# Side-chain changes in a nanobody against a Rieske protein

The target was a Rieske domain-containing protein from Nitrososphaerota.

Target sequence: MKTSLKENDVKEGKLVKVGIDKKSIVLTRVTGKLYAMDSVCSHKGGPLEQGKLEGYNLICPWHGGHFDIRNAKASPSTHWVTDLHSYPVSVDSADGKISVDTG

Starting nanobody, numbered sequentially: QVQLVETGGGLVQAGGSLRLSCAASGRTSSINTMAWFRQAPGTEREFVALITIFGNTDYADSVKGRFVISRDNDKNMAYLQMNSLKSEDTAIYYCGAAGPGWLDVGGVEEFYAYWGQGTQVTVSS

In silico complex, binder last:
């Protein structure tokens, strides 16, 4: 699904929330590459876009669940969360808009 | 708290033009995406156009090339220029704004937290 955002609208290390195909998705840039995963924490629905990003480690602001932004896998050290879904991200060459493949 | 007020609706002949305005007030710093939706009697509310805080736009296929959305971030205004109007454009037009924390929600009605009361556009043949 194509967003209304251009590639440069998502800044390095900035967590932003987008709605795509009724999914709530967090989008960010780490070392120049865009990543997308579910924005709703698997524990109690915490807003992952309001959390902390340390390298590839996304930390939920409510109860500290850890997720790898690259694949949305929950860290074994935060056993109260379960894996979420990650989504491929691309940039449309025609208009420079970000696309997120939600299946 | 954000309030949205639409103006500019009215009766217009087919082929004519109309410009809608949406004024936002209240805690407007939380507004990123603004959009226009419309609803004709007996139909679901449908997406028309959106504009992000960055000025990026998207349109429903049915209005592409005829409608132009714009915004003035300093005045907290969004505008919809409607050209080459057709009878099927007759509807109540609603201004919507995405809730806090959303940078882009597309044309997905459920993600818009704030709505105006609507303004009627009637296109006569």
């Amino acid at each position: 699904m194509k967003t209304s955002l251009k590639e440069n609208d998502v800044k390095e290390g900035k967590l932003v929330k987008v709605g795509i195909d009724k999914k709530s998705i967090v989008l960010t840039r780490v070392t120049g590459k865009l990543y997308a995963m579910d924005s709703v924490c698997s524990h109690k629905g915490g807003p992952l876009e309001q959390g902390k990003l340390e390298g590839y480690n996304l930390i939920c602001p409510w109860h500290g669940g850890h997720f790898d932004i690259r694949n949305a896998k929950a860290s074994p050290s935060t056993h109260w969360v379960t894996d979420l879904h990650s989504y491929p991200v691309s940039v449309d060459s025609a208009d420079g808009k970000i696309s997120v493949d939600t299946g | 708290q954000v309030q949205l007020v639409e103006t500019g609706g009215g009766l217009v002949q087919a082929g004519g033009s109309l410009r809608l305005s949406c004024a936002a007030s209240g805690r407007t710093s939380s507004i990123n995406t603004m959009a226009w939706f419309r609803q004709a009697p007996g139909t679901e509310r449908e997406f028309v156009a959106l504009i992000t805080i960055f000025g990026n736009t998207d349109y429903a296929d049915s209005v592409k090339g005829r409608f132009v959305i714009s915004r003035d971030n300093d005045k907290n205004m969004a505008y919809l220029q409607m050209n080459s109007l057709k009878s099927e454009d007759t509807a109540i037009y609603y201004c919507g704004a995405a809730g806090p924390g959303w940078l882009d929600v597309g044309g997905v009605e459920e993600f818009y937290a704030y709505w105006g009361q609507g303004t009627q556009v009637t296109v006569s043949s």

All structures and effects on binding were computed, not measured.

## D to W at position 104

Predicted binding became far stronger with this CDR3 change, and the variant became the baseline. Aspartate had lain against target S4 and L5, hydrogen-bonding to the S4 backbone. Tryptophan also bonded to S4 and kept the backbone pairing with target G19, but reached T3 and I20 as well. Binder G106 gained a backbone bond to G19, while CDR2 lost some contacts. The broad ring probably helped by covering more surface.

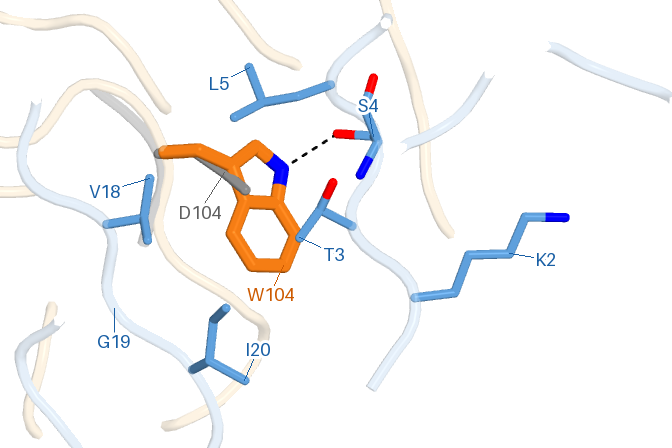
D to W at position 104, with the old side chain gray, the new one orange, and target K2 to L5 and V18 to I20 blue. Each close-up shows one of several predicted models, with close polar atoms joined by dashes; the description keeps to bonds found in a majority of the models.

## G to W at position 101

This variant ranked far worse. Glycine had only grazed target K17, and with tryptophan the binder could not be placed reliably. CDR3 may have needed glycine's small size or flexibility here.

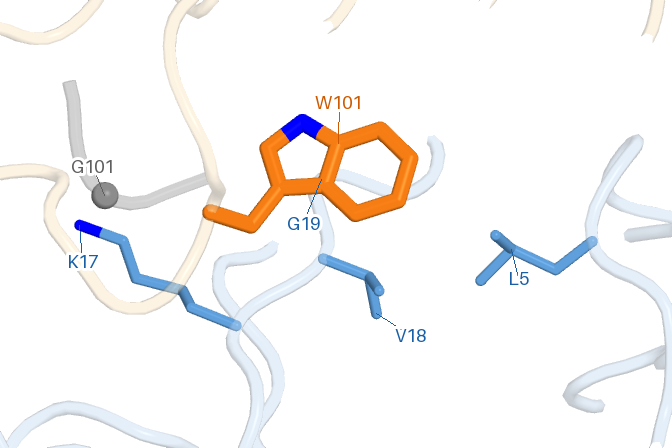
G to W at position 101, overlaid on the earlier pose, with target L5, K17, V18 and G19.

## L to Y at position 50

Predicted affinity fell sharply. Leucine, in CDR2, had scarcely reached target S4, whereas tyrosine packed against it and made a hydrogen bond. Although binder W104 gained target V18, binder G106 lost its bond to G19 and F111 lost I20. Those CDR3 losses may have outweighed the gains.

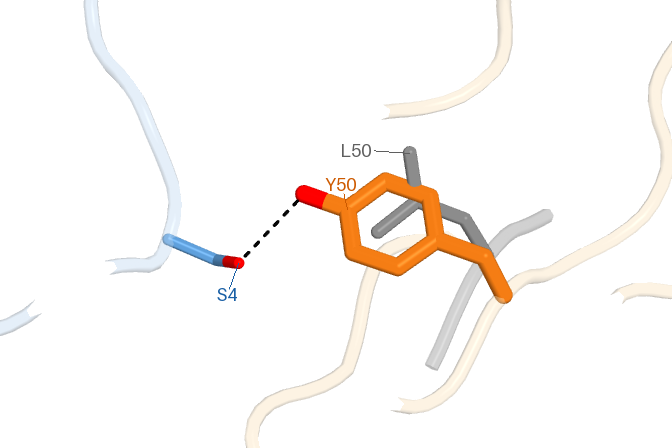
L to Y at position 50, with target S4.

## D to N at position 58

Predicted binding was essentially unchanged, and the baseline stayed. Aspartate had made no consistent contact, while asparagine hydrogen-bonded to target S4, which apparently added little.

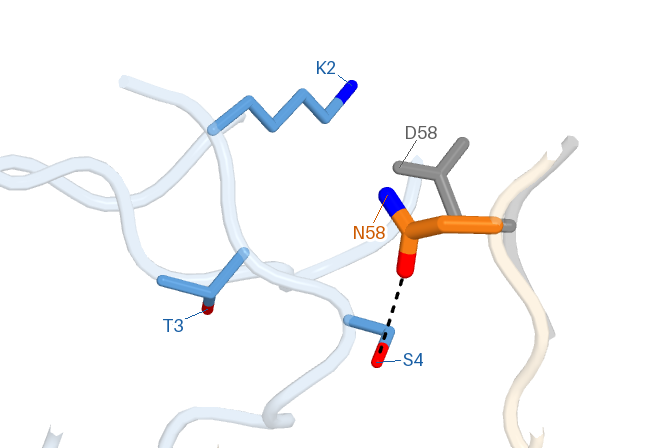
D to N at position 58, with target K2, T3 and S4.

## E to D at position 110

The variant ranked about level with the baseline and was not kept. Both acids formed a salt bridge with target K22, whose flexible side chain presumably accommodated the shorter partner.

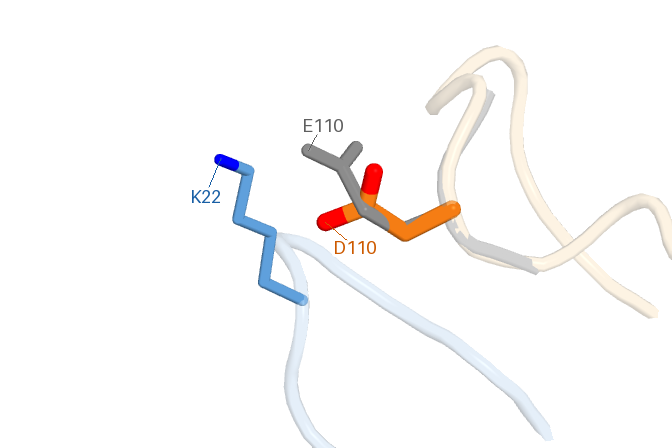
E to D at position 110, with target K22.

## L to N at position 103

This change was predicted to weaken binding greatly. Leucine had rested on target L5 and V16 while its backbone paired with K17. Asparagine gave no trustworthy pose, plausibly because a polar amide suited that hydrophobic patch poorly.

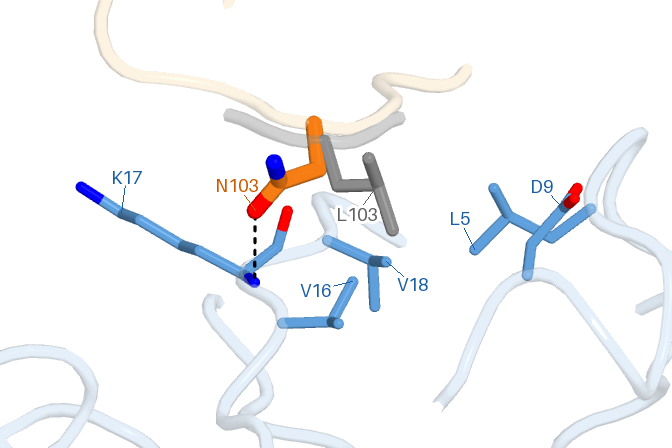
L to N at position 103, with target L5, D9 and V16 to V18.

## T to D at position 52

Predicted affinity rose substantially, and D52 joined W104 in the baseline. Threonine had only brushed target S4. Aspartate sat near target D9, normally an unfavorable pairing of like charges, while binder F54 regained contact with target L5. That packing may have helped, but the contacts did not explain so large a gain.

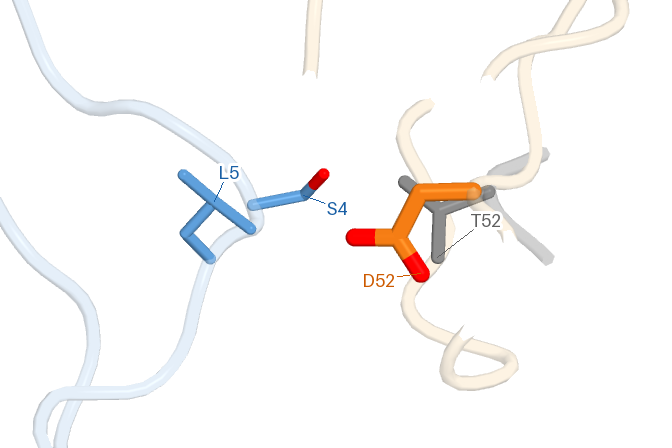
T to D at position 52, with target S4 and L5.

## G to Y at position 101

Predicted binding was far weaker. Where glycine had skimmed target K17, tyrosine found no stable partner. The binder shifted, and its V105 came off target G19, suggesting that the loop could not absorb a ring in place.

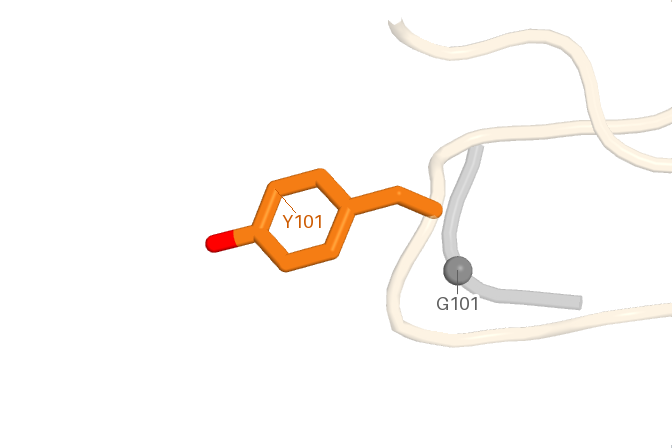
G to Y at position 101, with the old binder overlaid on the new pose and no target residue close enough to draw.

## W to L at position 104

Leucine was expected to hurt badly. Tryptophan had spanned target T3, S4, L5, V18 and I20, and without it no dependable pose emerged. Hydrophobicity alone seemed insufficient, as leucine lacks both the ring's reach and its hydrogen-bond donor.

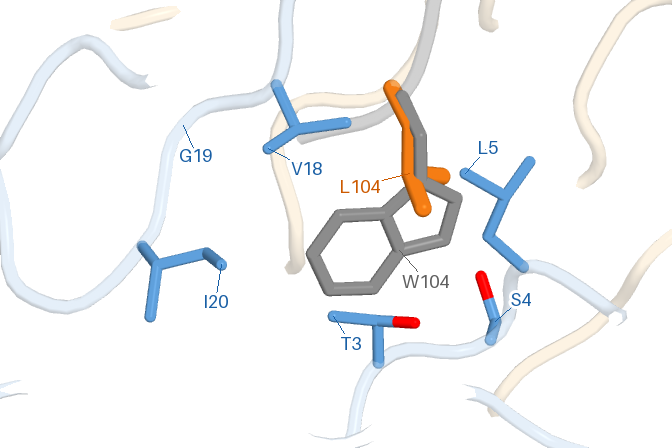
W to L at position 104, with target T3 to L5 and V18 to I20.

## F to N at position 54

Predicted affinity held roughly steady, and the baseline kept F54. Phenylalanine had leaned on target L5 and D9, whereas asparagine hydrogen-bonded to D9. The polar bond may have made up for the lost packing.

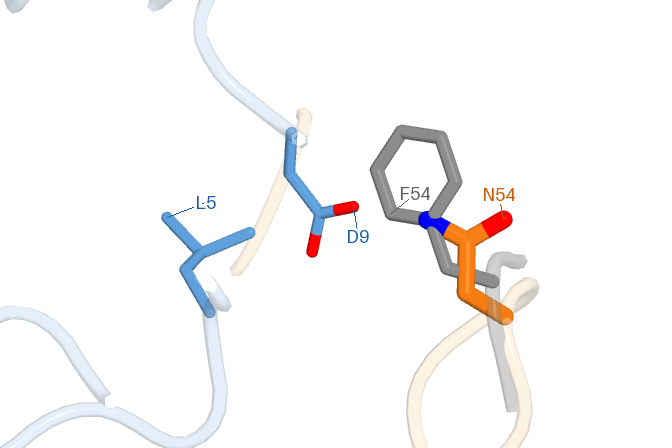
F to N at position 54, with target L5 and D9.

## W to D at position 104

Restoring the starting residue ranked far worse. Tryptophan had bridged the target segments around L5 and G19, and with aspartate the binder's placement became uncertain. This again suggested a need for a large ring, even with binder D52 present.

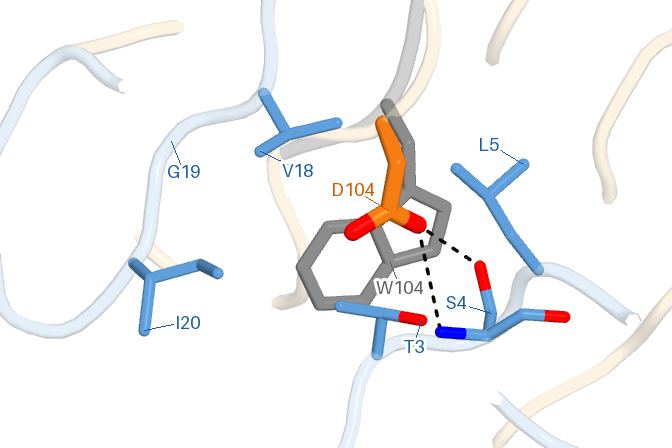
W to D at position 104, with target T3 to L5 and V18 to I20.

## W to E at position 102

Predicted affinity fell steeply. Tryptophan had covered target K17, V18, G19 and S24, while glutamate yielded no convincing complex. An acid could in principle pair with K17, but probably could not replace a flat ring lying across these strands.

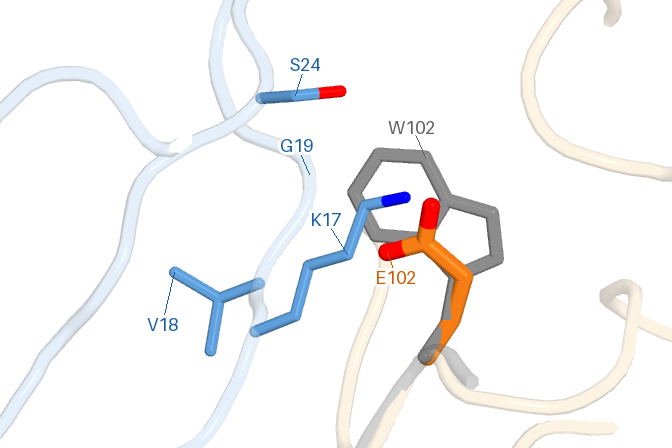
W to E at position 102, with target K17, V18, G19 and S24.

## L to I at position 103

Isoleucine was predicted to weaken binding. It preserved leucine's backbone bond to target K17 and its contact with V16, but lost L5. Branching closer to the backbone likely kept it from reaching both sides of the patch.

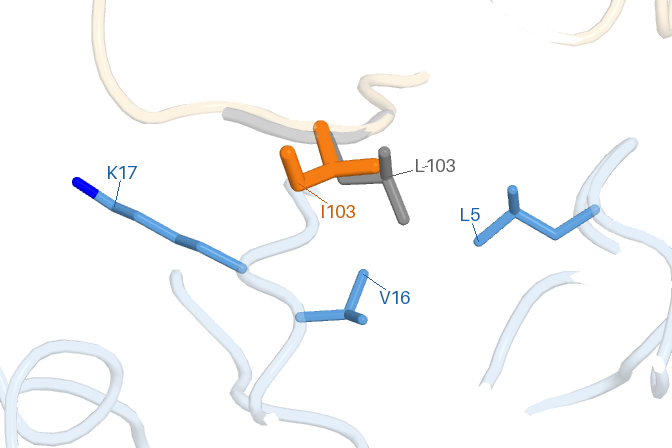
L to I at position 103, with target L5, V16 and K17.

## D to N at position 58, alongside D52

This time predicted binding was stronger, and N58 was carried forward. Aspartate had made only glancing contact with target S4. Asparagine packed there and hydrogen-bonded to target K97 and the K2 backbone. Binder N56 also gained target K6, though binder V105 lost G19.

Unlike a carboxylate, an amide can donate hydrogen bonds as well as accept them. Since the same change had been neutral before D52 arrived, that residue may have positioned CDR2 to use it.

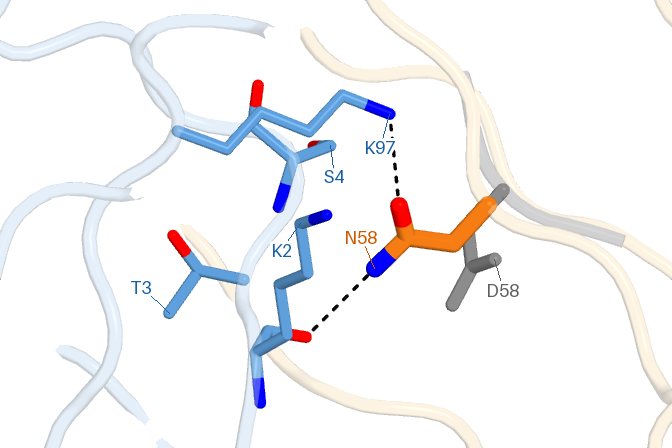
D to N at position 58, with target K2, T3, S4 and K97.

## V to I at position 108

The ranking hardly moved, so valine stayed. It had touched target K22, and isoleucine reached D21 too. An extra methyl group against charged residues probably offered little.

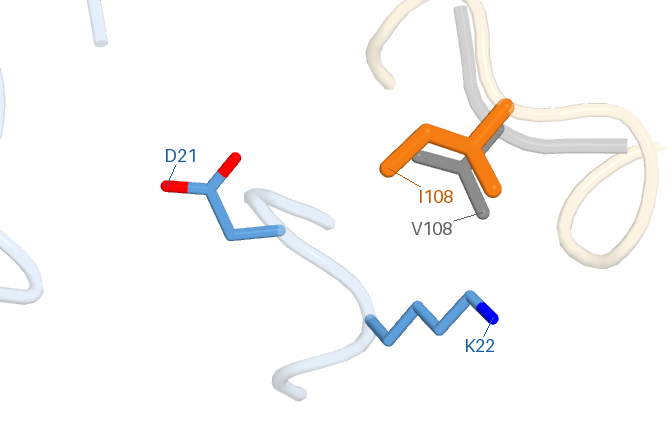
V to I at position 108, with target D21 and K22.

## F to P at position 111

Proline made predicted binding much weaker. Phenylalanine had lain over target G19, I20 and K22, but the variant could not be positioned with confidence. Loss of the aromatic ring, a constrained backbone, or both could have been responsible.

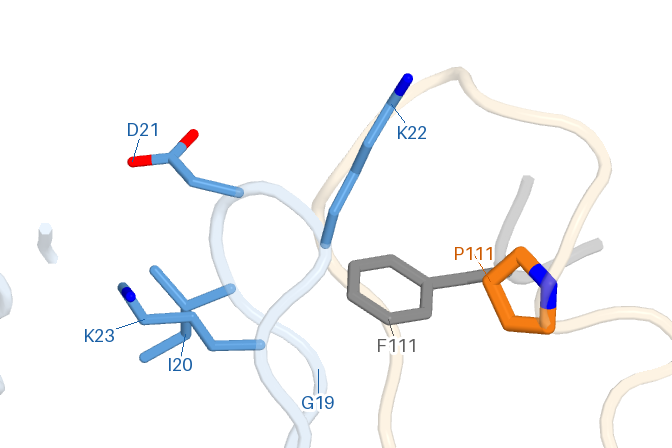
F to P at position 111, with target G19 to K23.

## G to Y at position 101, alongside N58

Tyrosine again ranked far worse. It now packed against target K17, which glycine had hardly met, so the contacts did not account for the loss. Every large ring tried here fared poorly, consistent with a cost to the loop's shape.

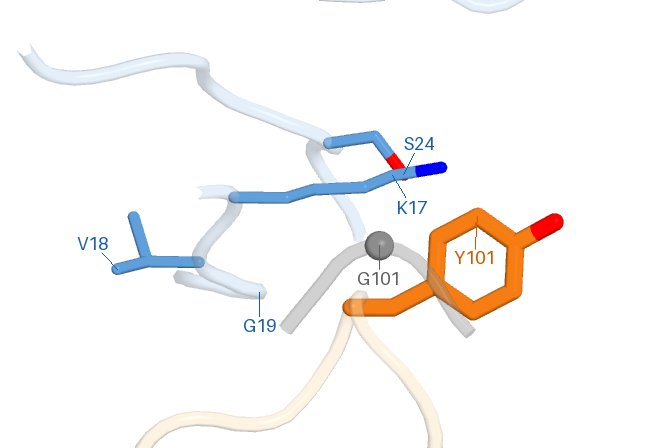
G to Y at position 101, with the old binder overlaid on the new pose near target K17, V18, G19 and S24.

## The resulting design

The best design combined D to W at position 104, T to D at position 52 and D to N at position 58. It ranked far better than the start, and its interface was predicted with confidence.

Final sequence: QVQLVETGGGLVQAGGSLRLSCAASGRTSSINTMAWFRQAPGTEREFVALIDIFGNTNYADSVKGRFVISRDNDKNMAYLQMNSLKSEDTAIYYCGAAGPGWLWVGGVEEFYAYWGQGTQVTVSS

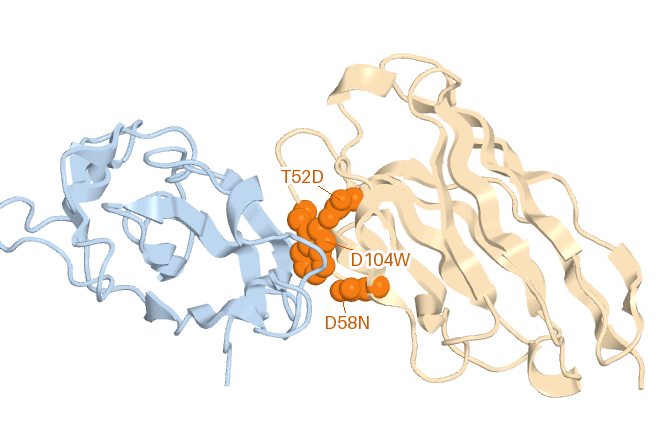
The final complex, with the target pale blue, the binder pale orange and the changed side chains as orange spheres.

## What the predictions favored

The predictions favored a CDR3 whose backbone paired with target K17 and G19 through binder positions 103, 104 and 106. Large hydrophobic side chains surrounded those bonds: W102 across the target strands, L103 on target L5 and V16, W104 spanning target T3, L5, V18 and I20, and F111 over target G19, I20 and K22.

In CDR2 they favored polar residues. Binder D52 hydrogen-bonded to target S4 in the final model, N56 to target D9, and N58, with D52 present, to target K2 and K97. Binder positions 54, 108 and 110 each tolerated the one alternative tried.

The changes to avoid, by these predictions, were large rings at binder positions 50 and 101, smaller side chains at 102 and 104, a polar or differently branched residue at 103, and proline at 111.